Student: The target is phosphoglycolate phosphatase from Lactobacillaceae.

Target sequence: MEDFIWDFDGTLYDTYPGMVSSFVSAFKEYGITVNRKAVYRKMRQYSVGRTFDDFLLDISNDLQVKIREKYQILEKRASKNARPFVDVKEVCQKITFSGGRNFLLTHRDKKAIELLKKDDLLTFFSGFVTSEDNFPRKPNPESLQYLCNRYSINPKKAVMIGDRVLDVKAGHNAGMSGYLFDPDNLIDNSVICDKQVTKISEIL

Starting minibinder: NDTIEDYSPAVEKTVLRAQEAIWEYVLSGGRPADPGALQRELERLYRQLQEIQRENPDKPNLQKALRNLLAGIEQILADMAAQ

Co-folded model of the target and the binder:
Amino acid sequence: MEDFIWDFDGTLYDTYPGMVSSFVSAFKEYGITVNRKAVYRKMRQYSVGRTFDDFLLDISNDLQVKIREKYQILEKRASKNARPFVDVKEVCQKITFSGGRNFLLTHRDKKAIELLKKDDLLTFFSGFVTSEDNFPRKPNPESLQYLCNRYSINPKKAVMIGDRVLDVKAGHNAGMSGYLFDPDNLIDNSVICDKQVTKISEIL
Amino acid sequence: NDTIEDYSPAVEKTVLRAQEAIWEYVLSGGRPADPGALQRELERLYRQLQEIQRENPDKPNLQKALRNLLAGIEQILADMAAQ
């Protein structure tokens, strides 16, 4: 492997505690109690978007808008305090000094890059795609294909690394390897991933 | 194969500083706060990376990292010259 494409949420940074708390609090503000563990499982097994779709079923459209808006406010605040997973810096450094490259592929805006800079990780990265680049969402491969063209990445020597099945699928759809980081063994891996790890150090 | 433990602290510092300088350009959207200062720093880092490349022929992983950085700096200097 020469080129490593990283998702941000639940992969480089432990953002799920903040996302789950923000989701629970946004519903609670409008008198709705949701199970924290069920929220977390749905977000990890599917997505934040699917989790909203499922938990907002039978709620009025006006209230759905308010809950989503409250979540965005709370989660933006919480994400500022997110920390990298253990070994992220060491692995990104080893990749760089082994002649490899690190890339960020995230649905977040450029504030994810600011966090990488704050945590002295950005120096190990060679390029990025954020939400501001307006690519179709994973598992659509267009964002990965853009990185390949922009940075002359050979897909056969590249890997997409994420914590959800859609990350692995996006990698495979782009002709790359797909690695699954599942630190708490939550994912029922019905998809064939090329490697599944519980520690970031096991990526290498 | 060589690893980071095989490199002097000066080599590590230069490689990391070069990547930081590349990111200063990229994060600014090609409009750094002081373009002249950044250009001079990139030119200095380019020469330092070439020297490291010459001094470390037996380190293939370092050589690959250096080629990636040199290519990145070349692209930025070309972009700056076109402005």

Tutor: The structures, and the effect of every mutation, are inferred from computer predictions rather than measured.

Student: The first step is E12I, in the binder's helix 1. What happens?

Tutor: It is predicted to bind far more tightly, and becomes the parent, the design that further mutations build on. Both glutamate and isoleucine lie against target F97, but a hydrocarbon side chain probably suits that aromatic ring better than a charge that prefers water. Elsewhere, binder L16 and E20 gain contact with target T123 and binder N61 with target G99, while binder Q19 loses its hydrogen bond to the target's F125 backbone.

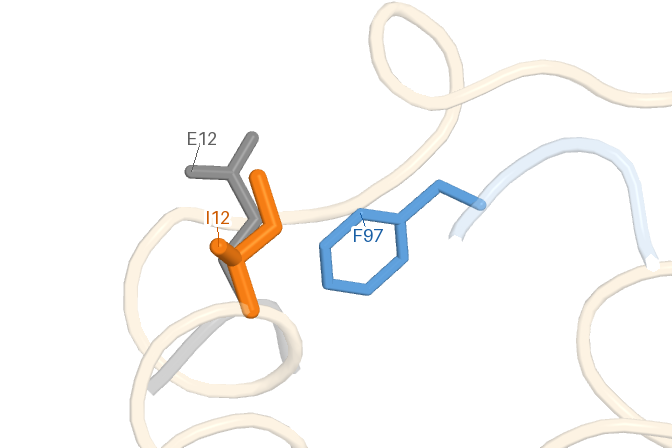
E12I beside target F97, with the old side chain in gray, the new one in orange and the target in blue. These views use one predicted model apiece and draw its polar contacts as dashes; the description keeps to bonds found in a majority of the models.

Student: What about Q19T+L27Y, further along that helix?

Tutor: That is a much poorer predicted binder. In the parent, Q19 rests on target T123 and L27 on target I113. The variant cannot be placed reliably on the target, so its contacts offer no explanation, and neither mutation can be singled out.

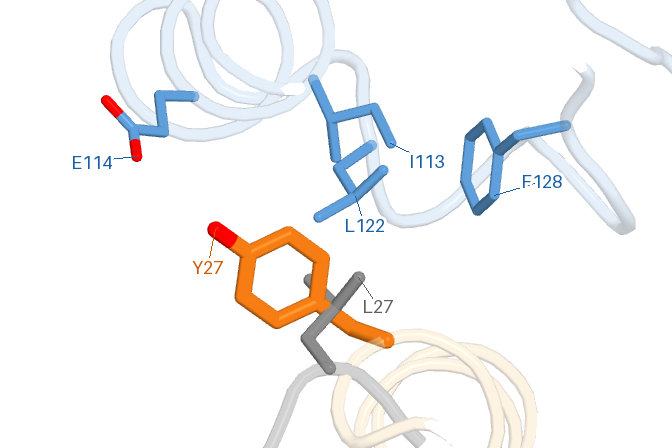
L27Y with target I113, E114, L122 and F128.

Student: And I4F, in the binder's opening loop?

Tutor: Predicted binding is much weaker. Isoleucine touches both Q93 and F97 on a target helix, whereas phenylalanine keeps only F97. The flat ring may fit this spot less well than a compact, branched side chain.

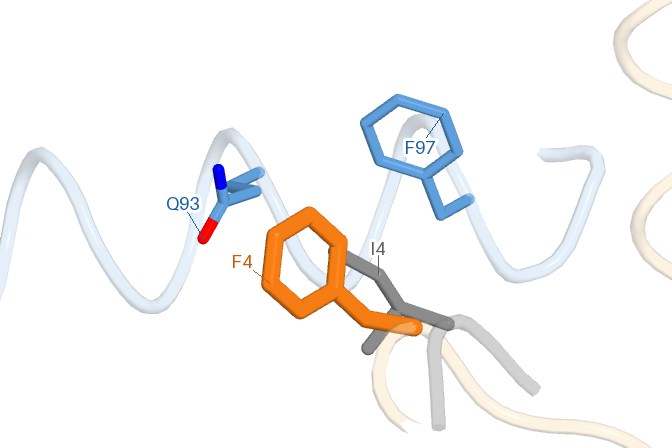
I4F next to target Q93 and F97.

Student: How does Y7L, in the same loop, compare?

Tutor: It is predicted to bind about as well as the parent, which keeps Y7. Leucine gives up tyrosine's hydrogen bond to the backbone of target F97 but still leans on that residue, suggesting that the bond adds little.

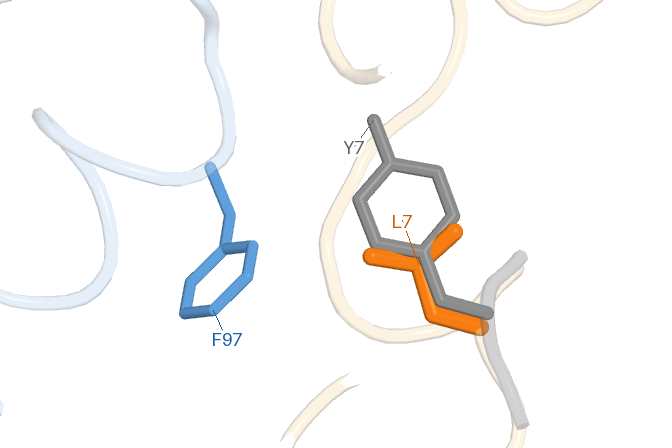
Y7L alongside target F97.

Student: What does K64S do in helix 3?

Tutor: It makes a far poorer predicted binder. Lysine forms a salt bridge with target E2, and lies against target G99 while hydrogen bonding to its backbone. Serine, short and uncharged, holds no lasting contact, and binder E20 also leaves target T123. Lysine's reach and positive charge probably both matter.

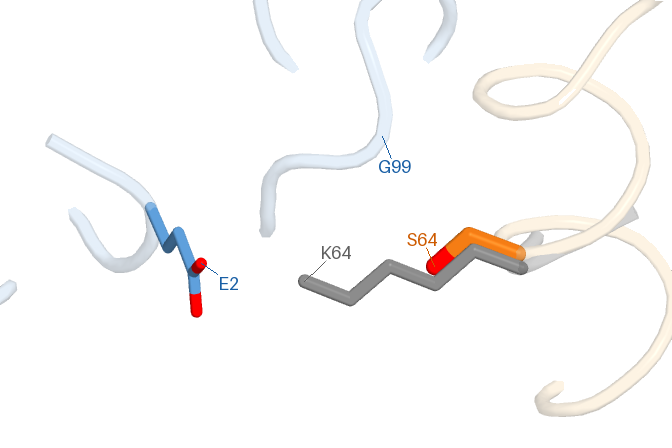
K64S with target E2 and G99.

Student: And nearby N61V?

Tutor: This variant is predicted to bind much more weakly. The parent's asparagine touches target S98 and G99 and hydrogen bonds to the S98 backbone. Valine's side chain cannot make that bond, a possible cause, though the variant's placement is too uncertain to tell.

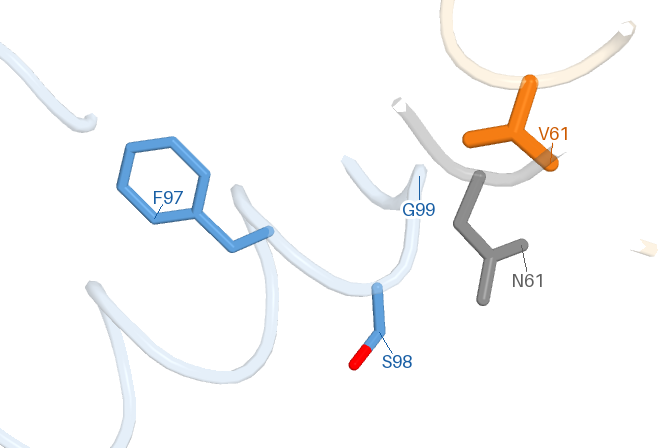
N61V near target F97, S98 and G99.

Student: What comes of Q75E+I76V, also in helix 3?

Tutor: The pair gives a better predicted binder and is carried forward. Neither position had a steady target contact before. Now E75 forms a salt bridge with R150 on a target helix, while V76 stays unengaged and binder L16 loses its packing against target T123. The new charge pair is the likely benefit, but this step does not separate the mutations.

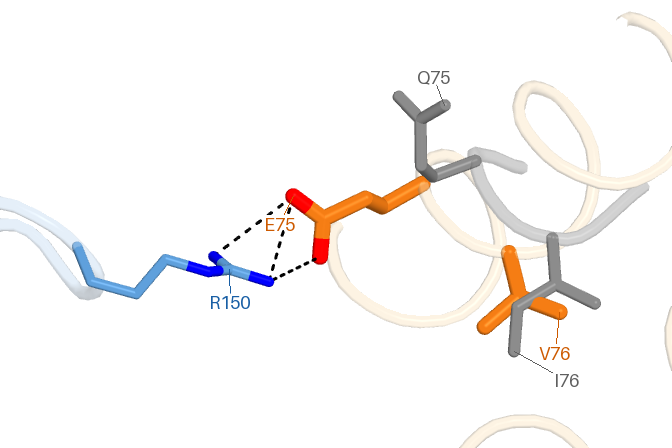
Q75E+I76V with target R150.

Student: How does N61T fare on this parent?

Tutor: Binding is expected to be far weaker. Here N61 touches target S98 without the hydrogen bond, and the variant has no dependable placement. Threonine is polar, so polarity alone seems insufficient. Like valine, it branches close to the backbone, and asparagine's shape may fit better.

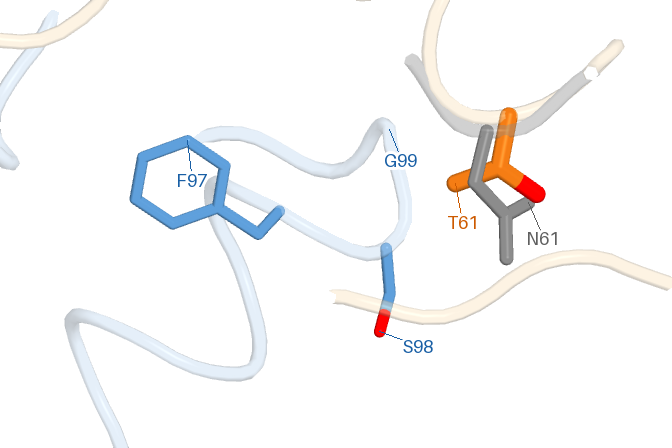
N61T beside target F97, S98 and G99.

Student: What about L16V+E75Y?

Tutor: It is a poorer predicted binder. L16 sits against target F97 and F124, with a backbone hydrogen bond to target T123; the shorter valine only rests on T123. Y75 merely grazes target R150, so the salt bridge goes too. Either loss could outweigh the hydrogen bond that binder N68 gains to the target's G99 backbone.

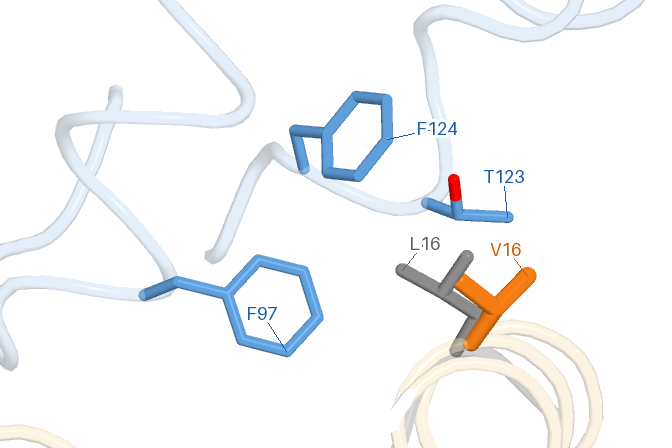
L16V with target F97, T123 and F124.

Student: And L16F alone?

Tutor: The prediction is much weaker binding. Phenylalanine still meets target F97 and F124, but the backbone hydrogen bond to target T123 disappears. Perhaps the bulkier ring changes how helix 1 sits against the target.

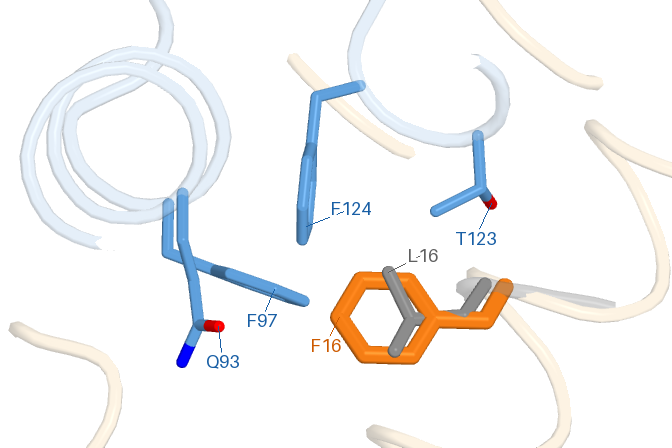
L16F among target Q93, F97, T123 and F124.

Student: Where does L27S+N61S stand?

Tutor: It is a far poorer predicted binder, with no trustworthy position on the target. The parent's L27 contacts target I113 and its N61 contacts target S98. Serine may be too small for either role, but their shares of the loss are unknown.

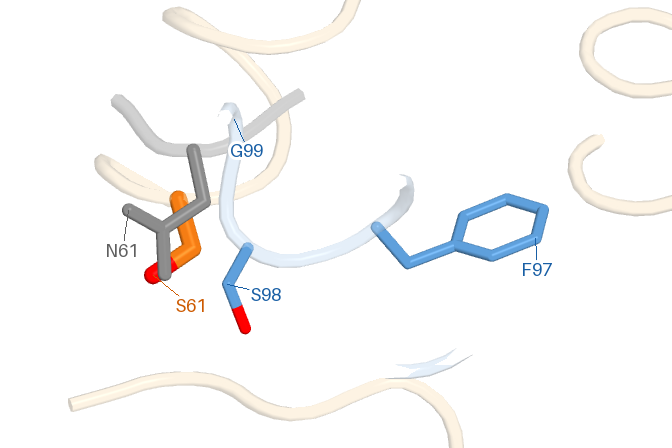
N61S near target F97, S98 and G99.

Student: K13E reverses a charge in helix 1. What follows?

Tutor: Predicted binding is essentially unchanged, and the parent stays. Neither lysine nor glutamate holds a steady contact with the target, which probably explains why either charge is tolerated.

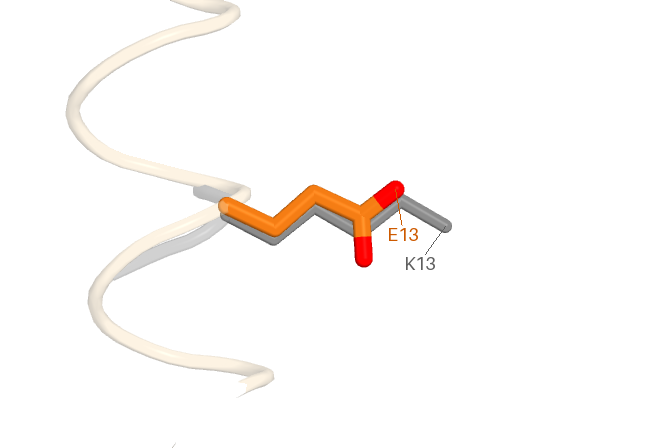
K13E, with no target residue close enough to be drawn.

Student: And Q19V+E75Q?

Tutor: Together they are predicted to bind far more weakly. They replace the glutamine resting on target T123 and remove the charge paired with target R150. Both could matter, but the variant's modelled position is too doubtful to show which contacts survive.

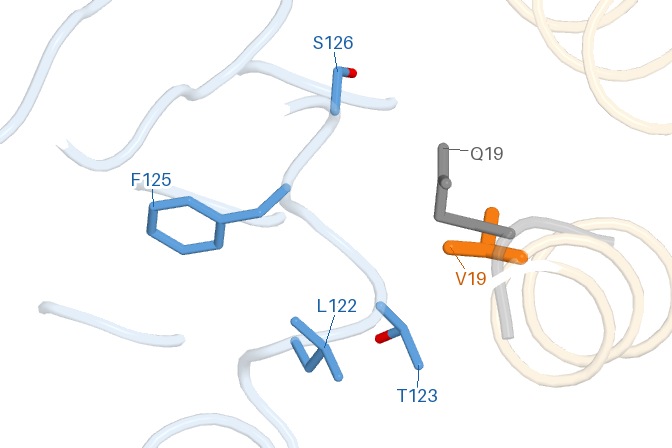
Q19V with target L122, T123, F125 and S126.

Student: What does Q19D+E20K give?

Tutor: A much poorer predicted binder, again without a reliable placement. Both parent residues lie against target T123. Shortening and charging one while reversing the other's charge may upset that patch, although the contacts cannot confirm it.

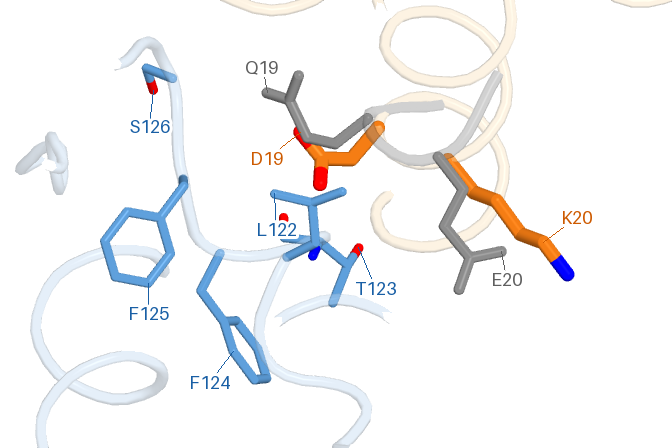
Q19D+E20K laid onto the parent's pose, with target L122, T123, F124, F125 and S126.

Student: How about L16S+Q19H?

Tutor: Modelled binding is far weaker. Histidine keeps glutamine's contact with target T123 and adds a hydrogen bond to its backbone. Serine retains the backbone bond to that same residue but loses leucine's contacts with target F97 and F124. The lost hydrophobic packing is a plausible cause, though histidine may contribute.

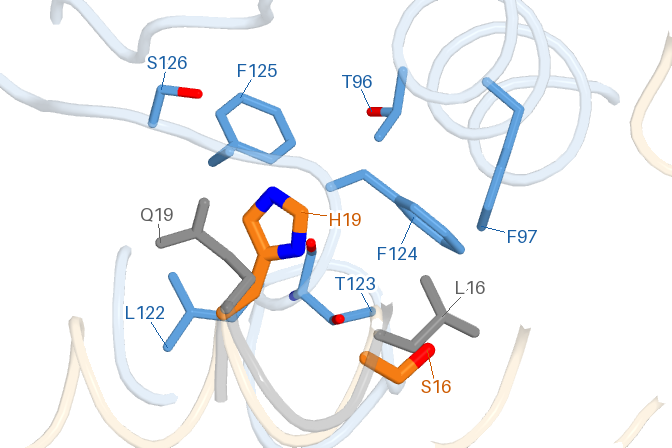
L16S+Q19H amid target residues including F97, T123, F124 and F125.

Student: And Y7L+L27W?

Tutor: This pair is predicted to bind much more weakly. L7 again touches target F97 without tyrosine's hydrogen bond, while W27 keeps leucine's contact with target I113 and also reaches target E114. Since Y7L alone was neutral on an earlier parent, suspicion falls on tryptophan, whose large ring may sit badly there despite the added contact.

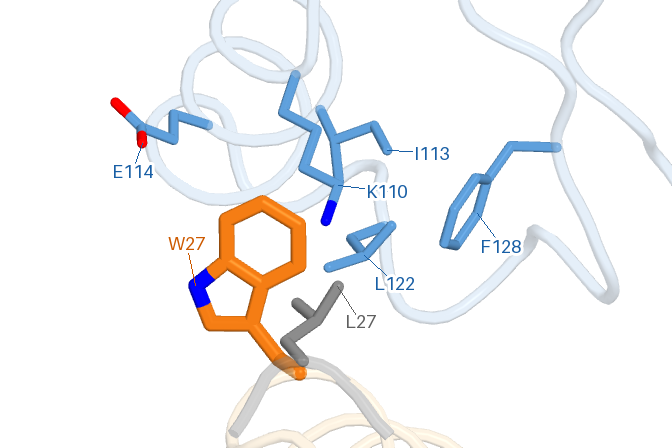
L27W with target K110, I113, E114, L122 and F128.

Student: What happens with E20A+L69K, in helices 1 and 3?

Tutor: It is a better predicted binder and becomes the parent. E20 rested on target T123, which alanine only brushes. L69 had no steady contact, and lysine just skims target T96 and S126. Elsewhere, binder Q19 and N68 gain hydrogen bonds to the backbones of target F125 and G99, respectively, and binder L16 trades its backbone bond to target T123 for packing against it. The benefit may come from this resettling, and cannot be assigned to either mutation.

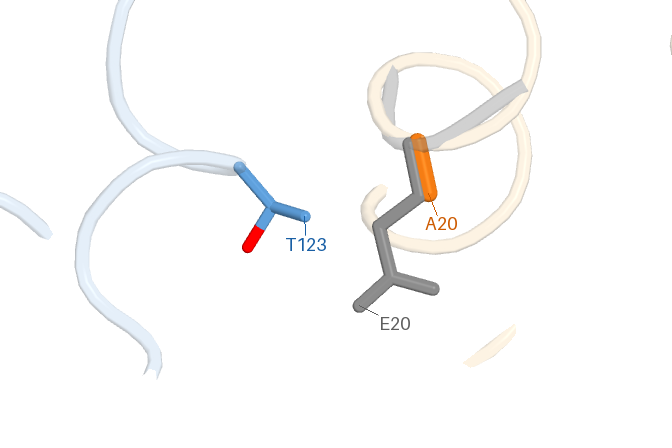
E20A beside target T123.

Student: And A65S, in helix 3?

Tutor: It is predicted to bind about equally well, and is not kept. Alanine lightly touches target T96, F97 and G99, whereas serine hydrogen bonds to the T96 and G99 backbones. Those bonds may only repay the cost of taking its hydroxyl out of water.

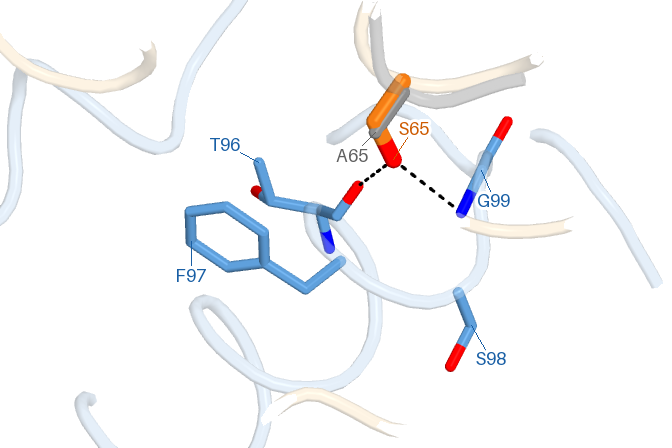
A65S with target T96, F97, S98 and G99.

Student: Which design is best overall?

Tutor: The one carrying E12I+E20A+L69K+Q75E+I76V. It is a far better predicted binder than the start, with a confidently modelled interface.

Its sequence: NDTIEDYSPAVIKTVLRAQAAIWEYVLSGGRPADPGALQRELERLYRQLQEIQRENPDKPNLQKALRNKLAGIEEVLADMAAQ

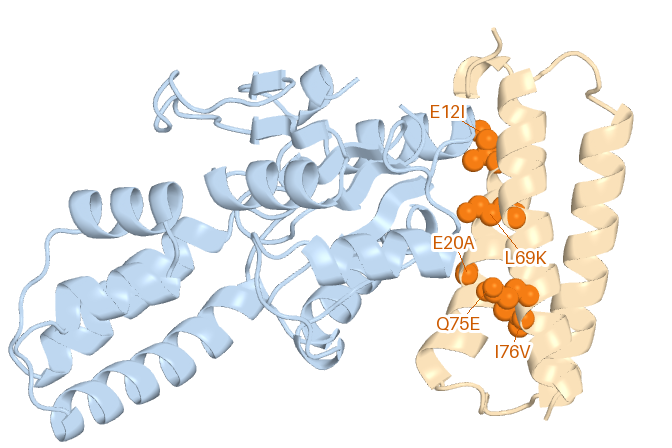
The whole final complex, with the target in pale blue, the binder in pale orange and side chains that differ from the start as orange spheres.

Student: So what does this target want from a binder?

Tutor: The predictions favor a hydrophobic cluster around target F97, made of binder I4, Y7, I12, V15 and L16, with leucine tolerated at 7. Further along helix 1, they favor Q19 against target T123 and the F125 backbone, and L27 against target I113 and F128. Binder W23 spreads across target L122 and F125 through F128, hydrogen bonding to the backbone, though no step tests it.

On helix 3 they favor polar side chains: N61 at target S98, N68 at target G99 and R101, and the complementary charges of K64 for target E2 and, probably, E75 for target R150.

They argue against glutamate at binder position 12, phenylalanine at 4 or 16, valine or threonine at 61, and serine at 64. Shrinking L16 or replacing Q19 or L27 also looks unfavorable, though that evidence comes from paired mutations. An extra contact or hydrogen bond does not by itself make a better predicted binder.